# Reading a Binder's Interface, One Mutation at a Time

The surface this binder covers is a greasy patch with an acidic rim. Nonpolar side chains from neighbouring helices form the middle, and aspartates and glutamates sit around them, along with a loop that exposes some of its backbone. A good partner has to satisfy both characters at once.

The target is a xylose isomerase-like TIM barrel domain-containing protein from Halieaceae. The binder is a 66-residue, three-helix minibinder. All structures and outcomes below are computed from models; none has been measured in an experiment.

Target sequence: MKVRIGVDMRLWGDSIGVGHLPQLEMLAFLGYEGVAVPLAGQGLSELKLLRVALTDLDLVPLATTIIPAEFNPIDASERVRKRAVDYLKQRVDEAVELGSEVLCGGLFQAQGQLSGVPPTDREWDWSRRCLREVGEHAAGYGVKLGLEFQSRFDAHLVNTAAEAARMCREIDLDNVGVLYNTFHAHLEEFNPARALPAAGERLLMVHLSESHRGELGRGQVQWHETFATLDFLDYYGWLVVQALGVAAPGDADSAHIWRERFDSREQLCADAIGLVQQTLRLQRE

Starting binder sequence: MSEFEKLKEKYRGKLKEIYKARRKGEIRALSDEAIEEVAKQFSDSEEEFEEFKKFLKEYIEEFKKL

Backbone model:
């Protein structure tokens, strides 16, 4: 496998900008190659300034987003679904301004919108059509979409790697792939050896998140099997460390983290890249 | 501009070389002994070595606040 190691800036909150320059310097110093930045309608001038800082530090920008309830691509109202297309196209435009070649997340529905019944074929078709429109827009700018399948507690439409891969195939665009997040896979999949191959050639990106969303290697995620399977697949791409702390003041923390499972954010980032680098060294027999 | 920030600007090029070395796995851990070795490797004179070593210790210590 041949990988680049990044970190998800959501560890510091949902509003990331040039005020996070000290964190970016720390991450560059620790040996990270990129950062994932959450996009939620930041001003384009702020994203331009952030891009300059990232370029100066040789940190590759990656972009993520979470769809809020009012822009649900699977809403029964066609008007809401059209607004969802526009919402996601705006996030693609922000990714372009940031310099990211990707936009990743649970892009198939608004997070946390659960109907209380099984997903319908109609919801699937609405999401597929929305994502085809957004994907065509993204392709024009060289941006790929990464569909993050999510636990049943965050989404009901797409919960497994196989389902995400099916959605990608039915969208039928070359720039739409699967984001595999080890936290979500831990809850929804039998094991990494089955789940990772189910993404197939559509595997775009991997997020490394522990079962408790904290210190990697000190939870229940099957790290050895995950890395062994990625190596078997000859994975080429990003490994993005993702951990979540207690929400910053003013942020609505949809992940419900009230008990941090790490000592400090600095120590978490240092230990995580150390764990990844050690694991990669041991695989090189 | 604080003295720490002035030194950060002065050593910006050396910090970038350290970032590159870390990404390549050429510098794996920064214990107190490793900080001294890194400071020696990237300094151009004995005077710069002592200043840069002290700066690096402070620079790394600031990360614990983040």
């Amino acid at each position: 496998m041949k990988v680049r190691i990044g970190v998800d800036m959501r560890l510091w909150g949902d509003s990331i900008g040039v005020g996070h320059l000290p964190q970016l310097e720390m991450l560059a110093f620790l040996g990270y190659e990129g950062v994932a930045v959450p996009l939620a309608g930041q001003g384009l001038s702020e994203l331009k300034l952030l891009r300059v800082a990232l370029t100066d530090l040789d940190l590759v920008p990656l972009a993520t987003t979470i769809i809020p309830a009012e822009f649900n691509p699977i809403d029964a109202s066609e008007r809401v679904r059209k607004r969802a297309v526009d919402y996601l196209k705006q996030r693609v435009d922000e990714a372009v301004e940031l310099g990211s070649e990707v936009l990743c997340g649970g892009l198939f529905q608004a997070q946390g919108q659960l109907s209380g019944v099984p997903p319908t074929d109609r919801e699937w078709d609405w999401s597929r059509r929305c994502l085809r429109e957004v994907g065509e827009h993204a392709a024009g700018y060289g941006v790929k979409l990464g569909l993050e399948f999510q636990s049943r507690f965050d989404a009901h439409l797409v919960n497994t790697a196989a389902e995400a891969a099916r959605m990608c195939r039915e969208i039928d665009l070359d720039n739409v792939g699967v984001l595999y997040n080890t936290f979500h896979a831990h809850l929804e999949e039998f094991n990494p050896a089955r789940a990772l191959p189910a993404a197939g050639e559509r595997l775009l990106m991997v997020h490394l998140s522990e079962s408790h969303r904290g210190e990697l290697g000190r939870g229940q995620v099957q790290w050895h099997e995950t890395f062994a399977t990625l190596d078997f697949l000859d994975y080429y791409g990003w490994l993005v460390v993702q951990a979540l702390g207690v929400a910053a003041p003013g942020d609505a923390d949809s992940a419900h983290i009230w008990r941090e499972r790490f000592d400090s954010r600095e120590q978490l980032c240092a230990d995580a890249i150390g764990l990844v680098q050690q694991t990669l060294r041991l695989q090189r027999e | 501009m604080s003295e720490f920030e002035k030194l950060k600007e002065k050593y910006r090029g050396k910090l970038k070389e350290i970032y590159k070395a870390r990404r390549k796995g050429e510098i794996r851990a920064l214990s107190d002994e490793a900080i001294e070795e890194v400071a020696k490797q990237f300094s151009d004179s004995e005077e710069e070595f002592e200043e840069f070593k002290k700066f690096l210790k402070e620079y790394i210590e600031e990360f614990k606040k983040l």

In the starting design, helices 1 and 3 do most of the work. The target's Phe29 is the hub, touched by the binder's Ile18, Tyr19, Leu30, Leu56, Tyr59, Ile60 and Phe63. Around it, the binder's Lys8 pairs with the target's Glu25, and Arg12 and Lys16 pair with Asp56. Binder Arg22 and Arg23 reach the backbone of the target's 29–32 loop region, and Arg23 also reaches that of Leu57 and Asp58. At the binder's C-terminus, Leu66 rests on Pro22, Gln23 and Met26.

## Tyr19→Met

Problem: Is the Tyr19→Met mutant a stronger or weaker binder than the best design so far, here the starting design?

Solution: Stronger, by prediction, so it becomes the best design so far. Residue 19 is on helix 1, where Tyr lies against the target's Ala28, Phe29 and Leu57. Met keeps the first two contacts and loses Leu57. Elsewhere, binder Tyr59 gains a hydrogen bond to Glu25, while Lys16 and Arg22 each give up a contact. A likely reason is that Met, flexible and nonpolar, suits this greasy spot.

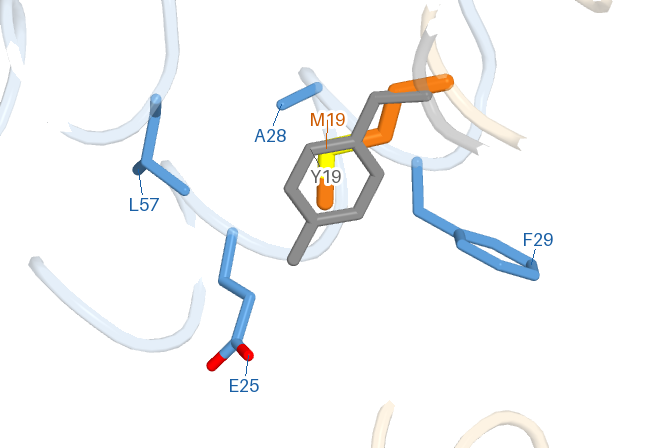
Close-up of Tyr19→Met beside the target's Glu25, Ala28, Phe29 and Leu57, with the old side chain in gray, the new one in orange and the target's residues in blue. These views use one predicted model apiece and draw its polar contacts as dashes; the text counts only contacts that most of the models share.

## Lys8→His

Problem: How is the thermodynamic favourability of binding affected by Lys8→His, near the start of helix 1?

Solution: It is predicted to go up, and the mutation is carried forward. Lys8 forms a salt bridge with the target's Glu25; His8 forms a hydrogen bond to the same residue. Further along, the backbone of Arg22 loses a hydrogen bond to Gln277. The contacts don't explain the gain, since nothing in this exchange looks like an obvious improvement.

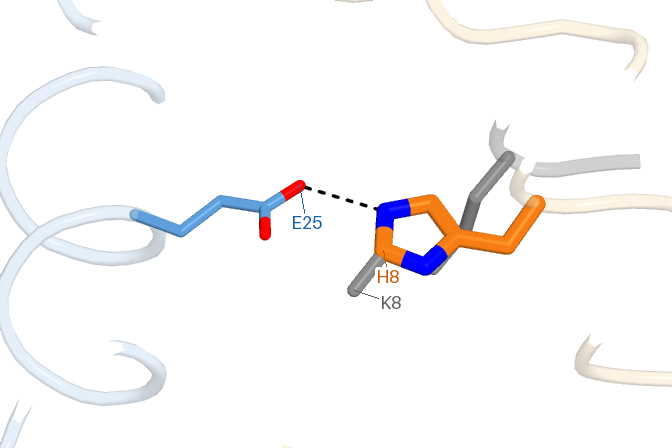
Close-up of Lys8→His beside the target's Glu25.

## Arg23→Leu/Tyr59→Lys

Problem: What verdict would you give Arg23→Leu/Tyr59→Lys, one mutation on helix 1 and one on helix 3, for binding the target?

Solution: Unfavourable; predicted binding drops sharply, and the best design so far is kept. Arg23 lies along Gly31, Glu33 and Asp58 and hydrogen-bonds to the backbone of Tyr32, Leu57 and Asp58. Tyr59 touches Glu25 and Phe29. For the mutant, the model can't settle on a placement for the binder, so there are no new contacts to trust. Leu cannot make Arg's hydrogen bonds, which probably matters, but the pair doesn't show how much each mutation costs.

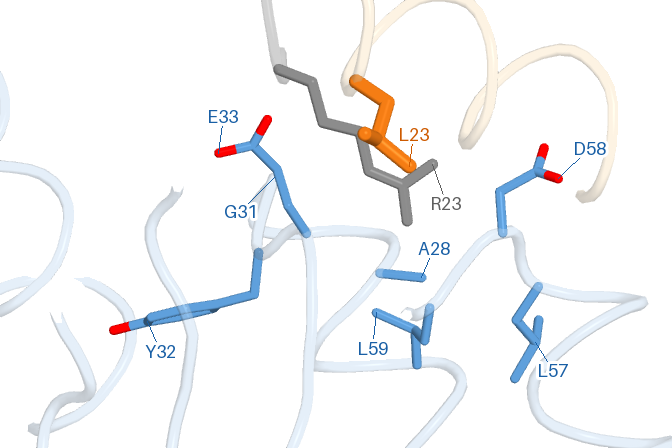
Close-up of Arg23→Leu beside the target's Ala28, Gly31, Tyr32, Glu33, Leu57, Asp58 and Leu59.

## Arg22→Trp

Problem: Does Arg22→Trp strengthen how the binder holds onto the target?

Solution: No, binding is predicted to get much weaker, and the mutation is dropped. Arg22, on helix 1, hydrogen-bonds to the backbone of the target's Leu30 and rests against its side chain. With Trp there, the predicted complex is too uncertain to read contacts from. Trp has less hydrogen-bonding capacity than Arg and no positive charge, so it is probably a poor stand-in at this polar edge.

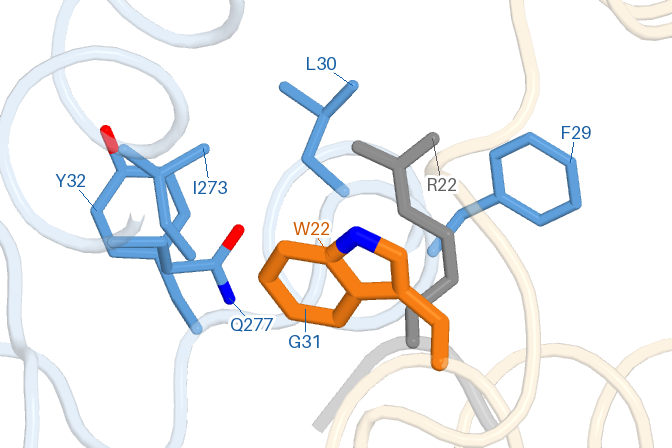
Close-up of Arg22→Trp, with the variant laid onto the earlier design's pose, beside the target's Phe29, Leu30, Gly31, Tyr32, Ile273 and Gln277.

## Arg22→Lys/Tyr59→Glu

Problem: Does Arg22→Lys/Tyr59→Glu weaken binding?

Solution: Yes, it does, and by a large margin in the predictions. The best design so far stands. Arg22 holds the backbone of Leu30, and Tyr59, on helix 3, both hydrogen-bonds to Glu25 and covers Phe29. Again the mutant has no dependable predicted placement. Glu lacks the aromatic ring that Tyr lays on Phe29, which may contribute. Because Arg22 changes too, even though Lys keeps its charge, the loss can't be assigned to either position.

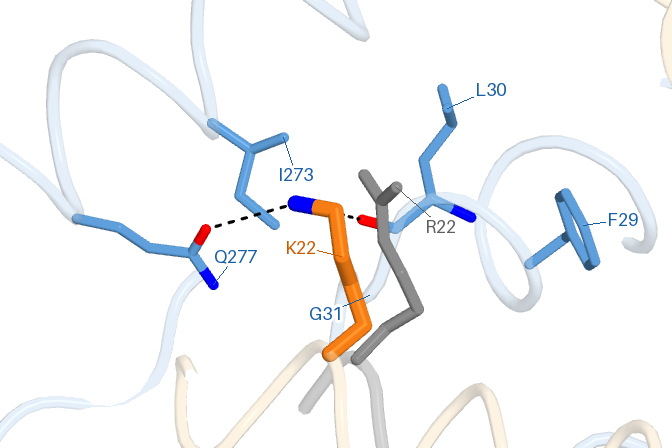
Close-up of Arg22→Lys beside the target's Phe29, Leu30, Gly31, Ile273 and Gln277.

## Arg12→Tyr/Leu30→Val

Problem: True or false: the Arg12→Tyr/Leu30→Val mutant binds the target less tightly than the best design so far does.

Solution: False; it is predicted to bind more tightly, and both mutations are carried forward. By this stage Arg12, on helix 1, makes only marginal contact with the target's Asp56. Tyr12 hydrogen-bonds to Asp56 and lies against it. Val30, in the loop after helix 1, still touches Phe29 as Leu30 did. His8 also settles against Glu25, while Arg22 loses its packing on Leu30. The firmer contact with Asp56 is a plausible source of the gain, though the two mutations were never separated.

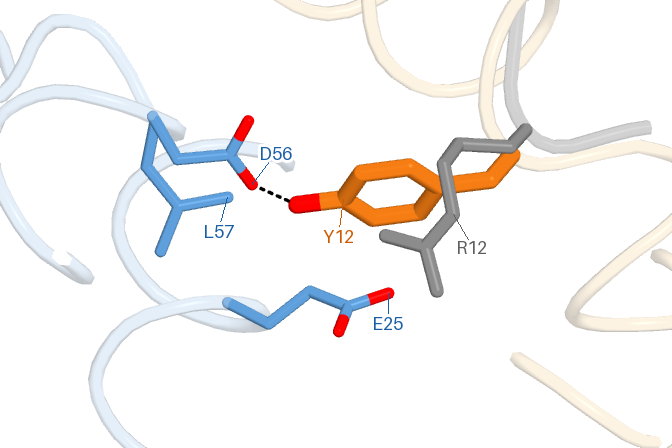
Close-up of Arg12→Tyr beside the target's Glu25, Asp56 and Leu57.

## Ala29→Leu

Problem: Is the Ala29→Leu mutant a stronger or weaker binder than the best design so far?

Solution: Neither; the prediction puts it about on par, so the best design so far is unchanged. The binder's Ala29, in the loop after helix 1, has no lasting contact with the target. Leu29 reaches the target's Phe29, but neighbouring Val30 loses its own contact there. Arg22 regains contacts with Phe29's backbone and with Leu30. One nonpolar side chain seems to replace another on Phe29, which would fit a flat result.

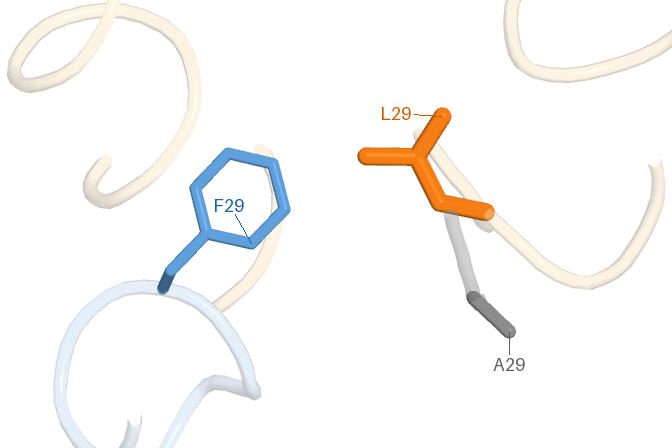
Close-up of the binder's Ala29→Leu beside the target's Phe29.

## Phe63→Met

Problem: How is the thermodynamic favourability of binding affected by Phe63→Met, on helix 3?

Solution: It is predicted to be essentially unaffected, and Phe63 stays. Phe63 touches the target's Met26, Phe29 and Glu266; Met63 keeps the first two and loses Glu266. Ile60 lets go of Phe29, while Arg22 picks up contacts with the backbone of Phe29 and with Leu30. Met is nonpolar like Phe, which probably lets it serve the greasy part of the site nearly as well.

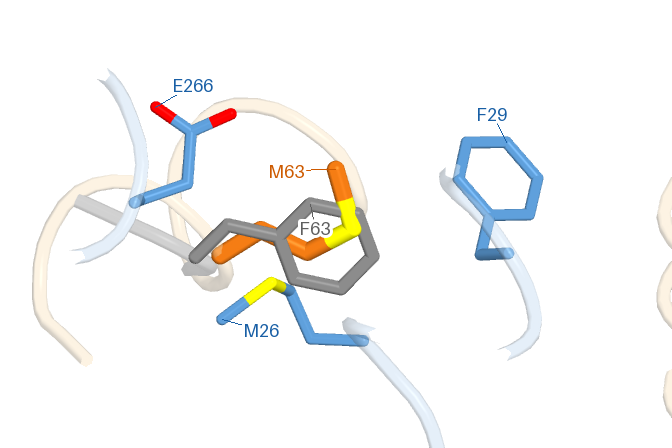
Close-up of Phe63→Met beside the target's Met26, Phe29 and Glu266.

## Arg23→Trp

Problem: What verdict would you give Arg23→Trp, on helix 1, for binding the target?

Solution: Unfavourable; predicted binding goes down by a large margin, and Arg23 is retained. In the best design so far, Arg23 forms a salt bridge with Asp58 and lies along Gly31 and Glu33. Trp23 still covers Gly31, Glu33 and Asp58, and even hydrogen-bonds to the backbone of Tyr32. What disappears is the positive charge facing two acidic residues, and that is the likeliest reason for the loss. Here the mutation stands alone, so the cost belongs to position 23.

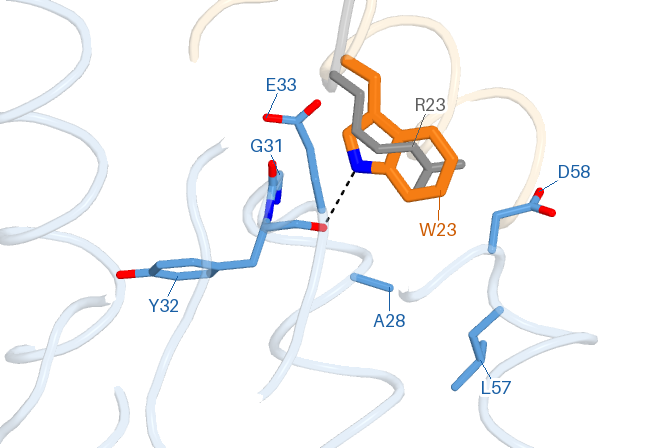
Close-up of Arg23→Trp beside the target's Ala28, Gly31, Tyr32, Glu33, Leu57 and Asp58.

## Ile60→Leu

Problem: Does Ile60→Leu, on helix 3, strengthen how the binder holds onto the target?

Solution: No, binding is predicted to stay roughly where it was, and so does the best design so far. Ile60 rests on the target's Phe29, and Leu60 does the same. Nearby Leu56 loses its contact with Phe29. Ile and Leu are the same size and equally greasy, so a flat result is unsurprising.

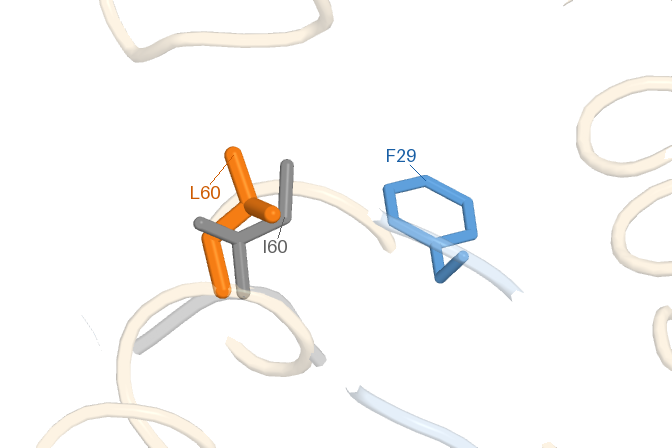
Close-up of Ile60→Leu beside the target's Phe29.

## Leu66→Trp

Problem: Does Leu66→Trp, at the binder's last residue, weaken binding?

Solution: Yes, the prediction is that it does, and Leu66 is kept. The listed contacts are the same before and after: residue 66 hydrogen-bonds through its backbone to the target's Trp12, and its side chain rests on Pro22, Gln23 and Met26. The contacts therefore don't account for the loss. Trp is much larger than Leu, and may simply fit less comfortably.

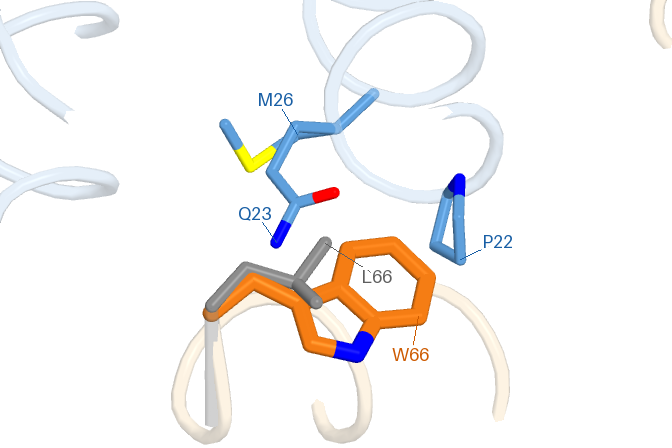
Close-up of Leu66→Trp beside the target's Pro22, Gln23 and Met26.

## Ala34→Thr

Problem: True or false: the Ala34→Thr mutant binds the target less tightly than the best design so far does.

Solution: False; it is predicted to bind more tightly, and Thr34 is carried forward. Residue 34 is on helix 2, away from the interface. Neither Ala nor Thr has a lasting contact with the target, and no other contact changes. Nothing at the interface explains the gain, so this one is best taken as an observation without a mechanism.

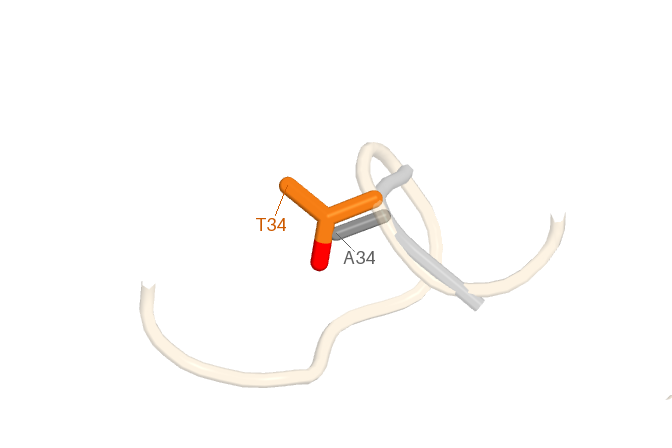
Close-up of Ala34→Thr, where no target residue is close enough to be drawn.

## Ile60→Val

Problem: Is the Ile60→Val mutant a stronger or weaker binder than the best design so far?

Solution: Neither; it is predicted to be about on par, and Ile60 stays. Val60 rests on the target's Phe29 just as Ile60 does, with no other contact altered. Val is slightly smaller but still nonpolar, which seems to be enough at this helix 3 position.

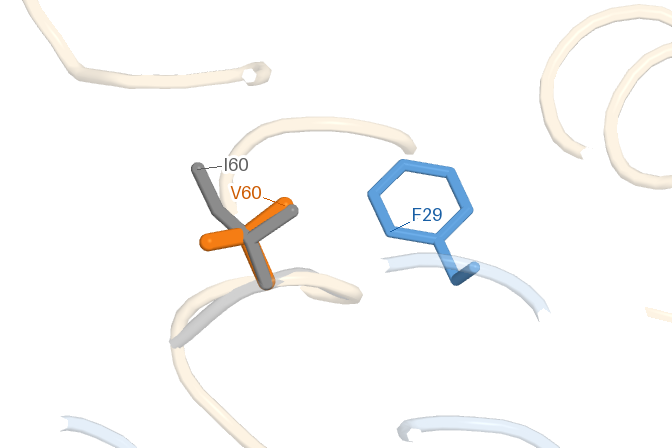
Close-up of Ile60→Val beside the target's Phe29.

## Phe63→Met, now with Thr34

Problem: How is the thermodynamic favourability of binding affected by Phe63→Met when Thr34 is already in place?

Solution: It is again predicted to be unaffected, and the best design so far remains. Met63 keeps Met26 and Phe29 and loses Glu266, and Ile60 once more drops its contact with Phe29. This time Arg22 gains nothing. The nonpolar character that Met shares with Phe still looks sufficient.

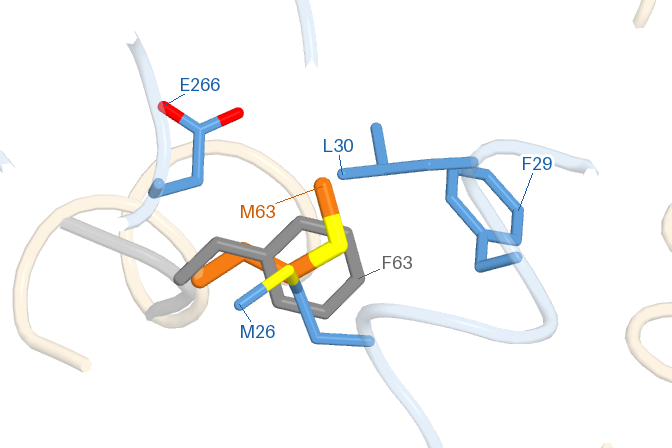
Close-up of Phe63→Met beside the target's Met26, Phe29, Leu30 and Glu266.

## Tyr12→Val/Ile18→Leu

Problem: What verdict would you give Tyr12→Val/Ile18→Leu, both on helix 1, for binding the target?

Solution: Unfavourable; predicted binding goes down, and neither mutation is kept. Tyr12 hydrogen-bonds to the target's Asp56 and lies against it, whereas Val12 has no lasting contact. Leu18 still rests on Phe29, as Ile18 does. Lys16 also loses its hydrogen bond to Asp56's backbone. Val has no polar group to offer Asp56, a probable factor, although the mutations came as a pair.

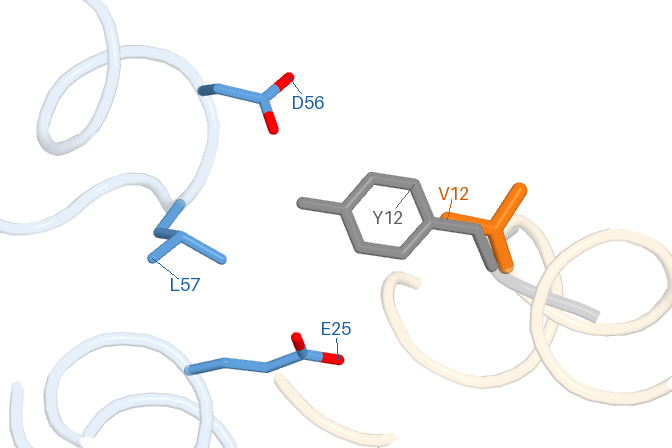
Close-up of Tyr12→Val beside the target's Glu25, Asp56 and Leu57.

## Met19→Arg

Problem: Does Met19→Arg strengthen how the binder holds onto the target?

Solution: No, binding is predicted to get much weaker, and Met19 stays. Met19 touches Ala28, Phe29 and Leu57; Arg19 keeps the first two and loses Leu57. Arg22 gains a hydrogen bond to Gln277, but Lys16 loses the one to Asp56's backbone. The likely problem is a charged side chain placed among nonpolar ones.

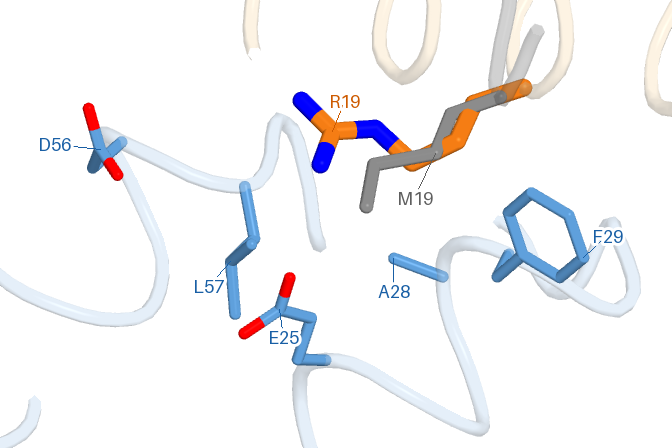
Close-up of Met19→Arg beside the target's Glu25, Ala28, Phe29, Asp56 and Leu57.

## His8→Asn

Problem: Does His8→Asn, on helix 1, weaken binding?

Solution: Yes, by prediction it does, and His8 is kept. His8 hydrogen-bonds to the target's Glu25, while Asn8 scarcely reaches it. Other contacts shift too: Lys16 swaps its salt bridge from Asp56 to Asp58, Arg22 gains hydrogen bonds to Gln277, Tyr12 loses its packing on Asp56, and Met19 loses Leu57. Asn's shorter side chain probably explains the weakened hold on Glu25.

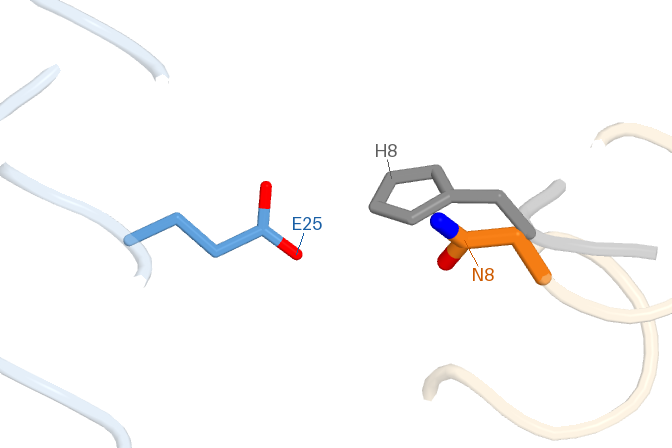
Close-up of His8→Asn beside the target's Glu25.

## The best design overall

The best design overall carries Lys8→His, Arg12→Tyr, Tyr19→Met, Leu30→Val and Ala34→Thr. It is predicted to bind far better than the starting design.

Final binder sequence: MSEFEKLHEKYYGKLKEIMKARRKGEIRAVSDETIEEVAKQFSDSEEEFEEFKKFLKEYIEEFKKL

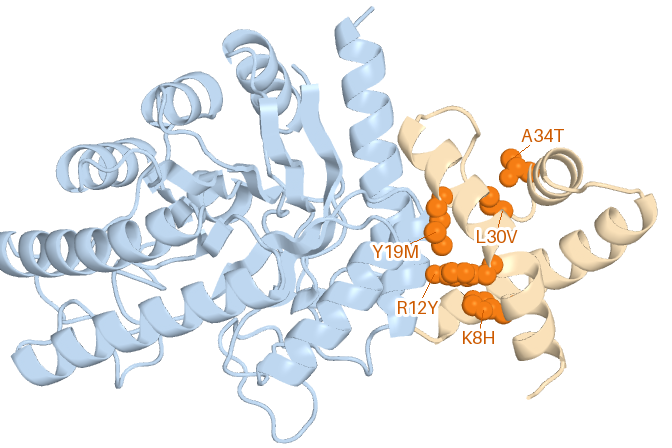
The whole final complex, with the target in pale blue, the binder in pale orange and the side chains that differ from the start as orange spheres.

## What this target wants from a binder

The predictions favor a nonpolar core over the target's Phe29. Position 19 prefers Met to Tyr, and Arg there is strongly disfavored. Positions 60 and 63 are forgiving, provided the side chain stays nonpolar: Leu or Val serves about as well as Ile at 60, and Met about as well as Phe at 63. At position 66, Leu is favored over the bulkier Trp.

Around that core, the acidic rim calls for polar or positively charged partners. Arg23 looks essential, since Trp alone costs a great deal despite keeping much of the contact. Arg22 also looks hard to replace: Trp alone is heavily penalized, while Lys was tried only alongside a change at Tyr59. At position 8, His is favored over both Lys and Asn for meeting Glu25. At position 12, Tyr facing Asp56 is favored over Arg and Val, though each comparison included a second mutation.

Some doubt remains. Tyr59 was changed only in pairs that fared badly, so its own importance is likely but unproven, and the benefit of Thr34 has no visible cause. For a new binder to this site, the predictions favor keeping the centre greasy, keeping arginines at 22 and 23, and avoiding charge in the core or oversized side chains at the C-terminal edge.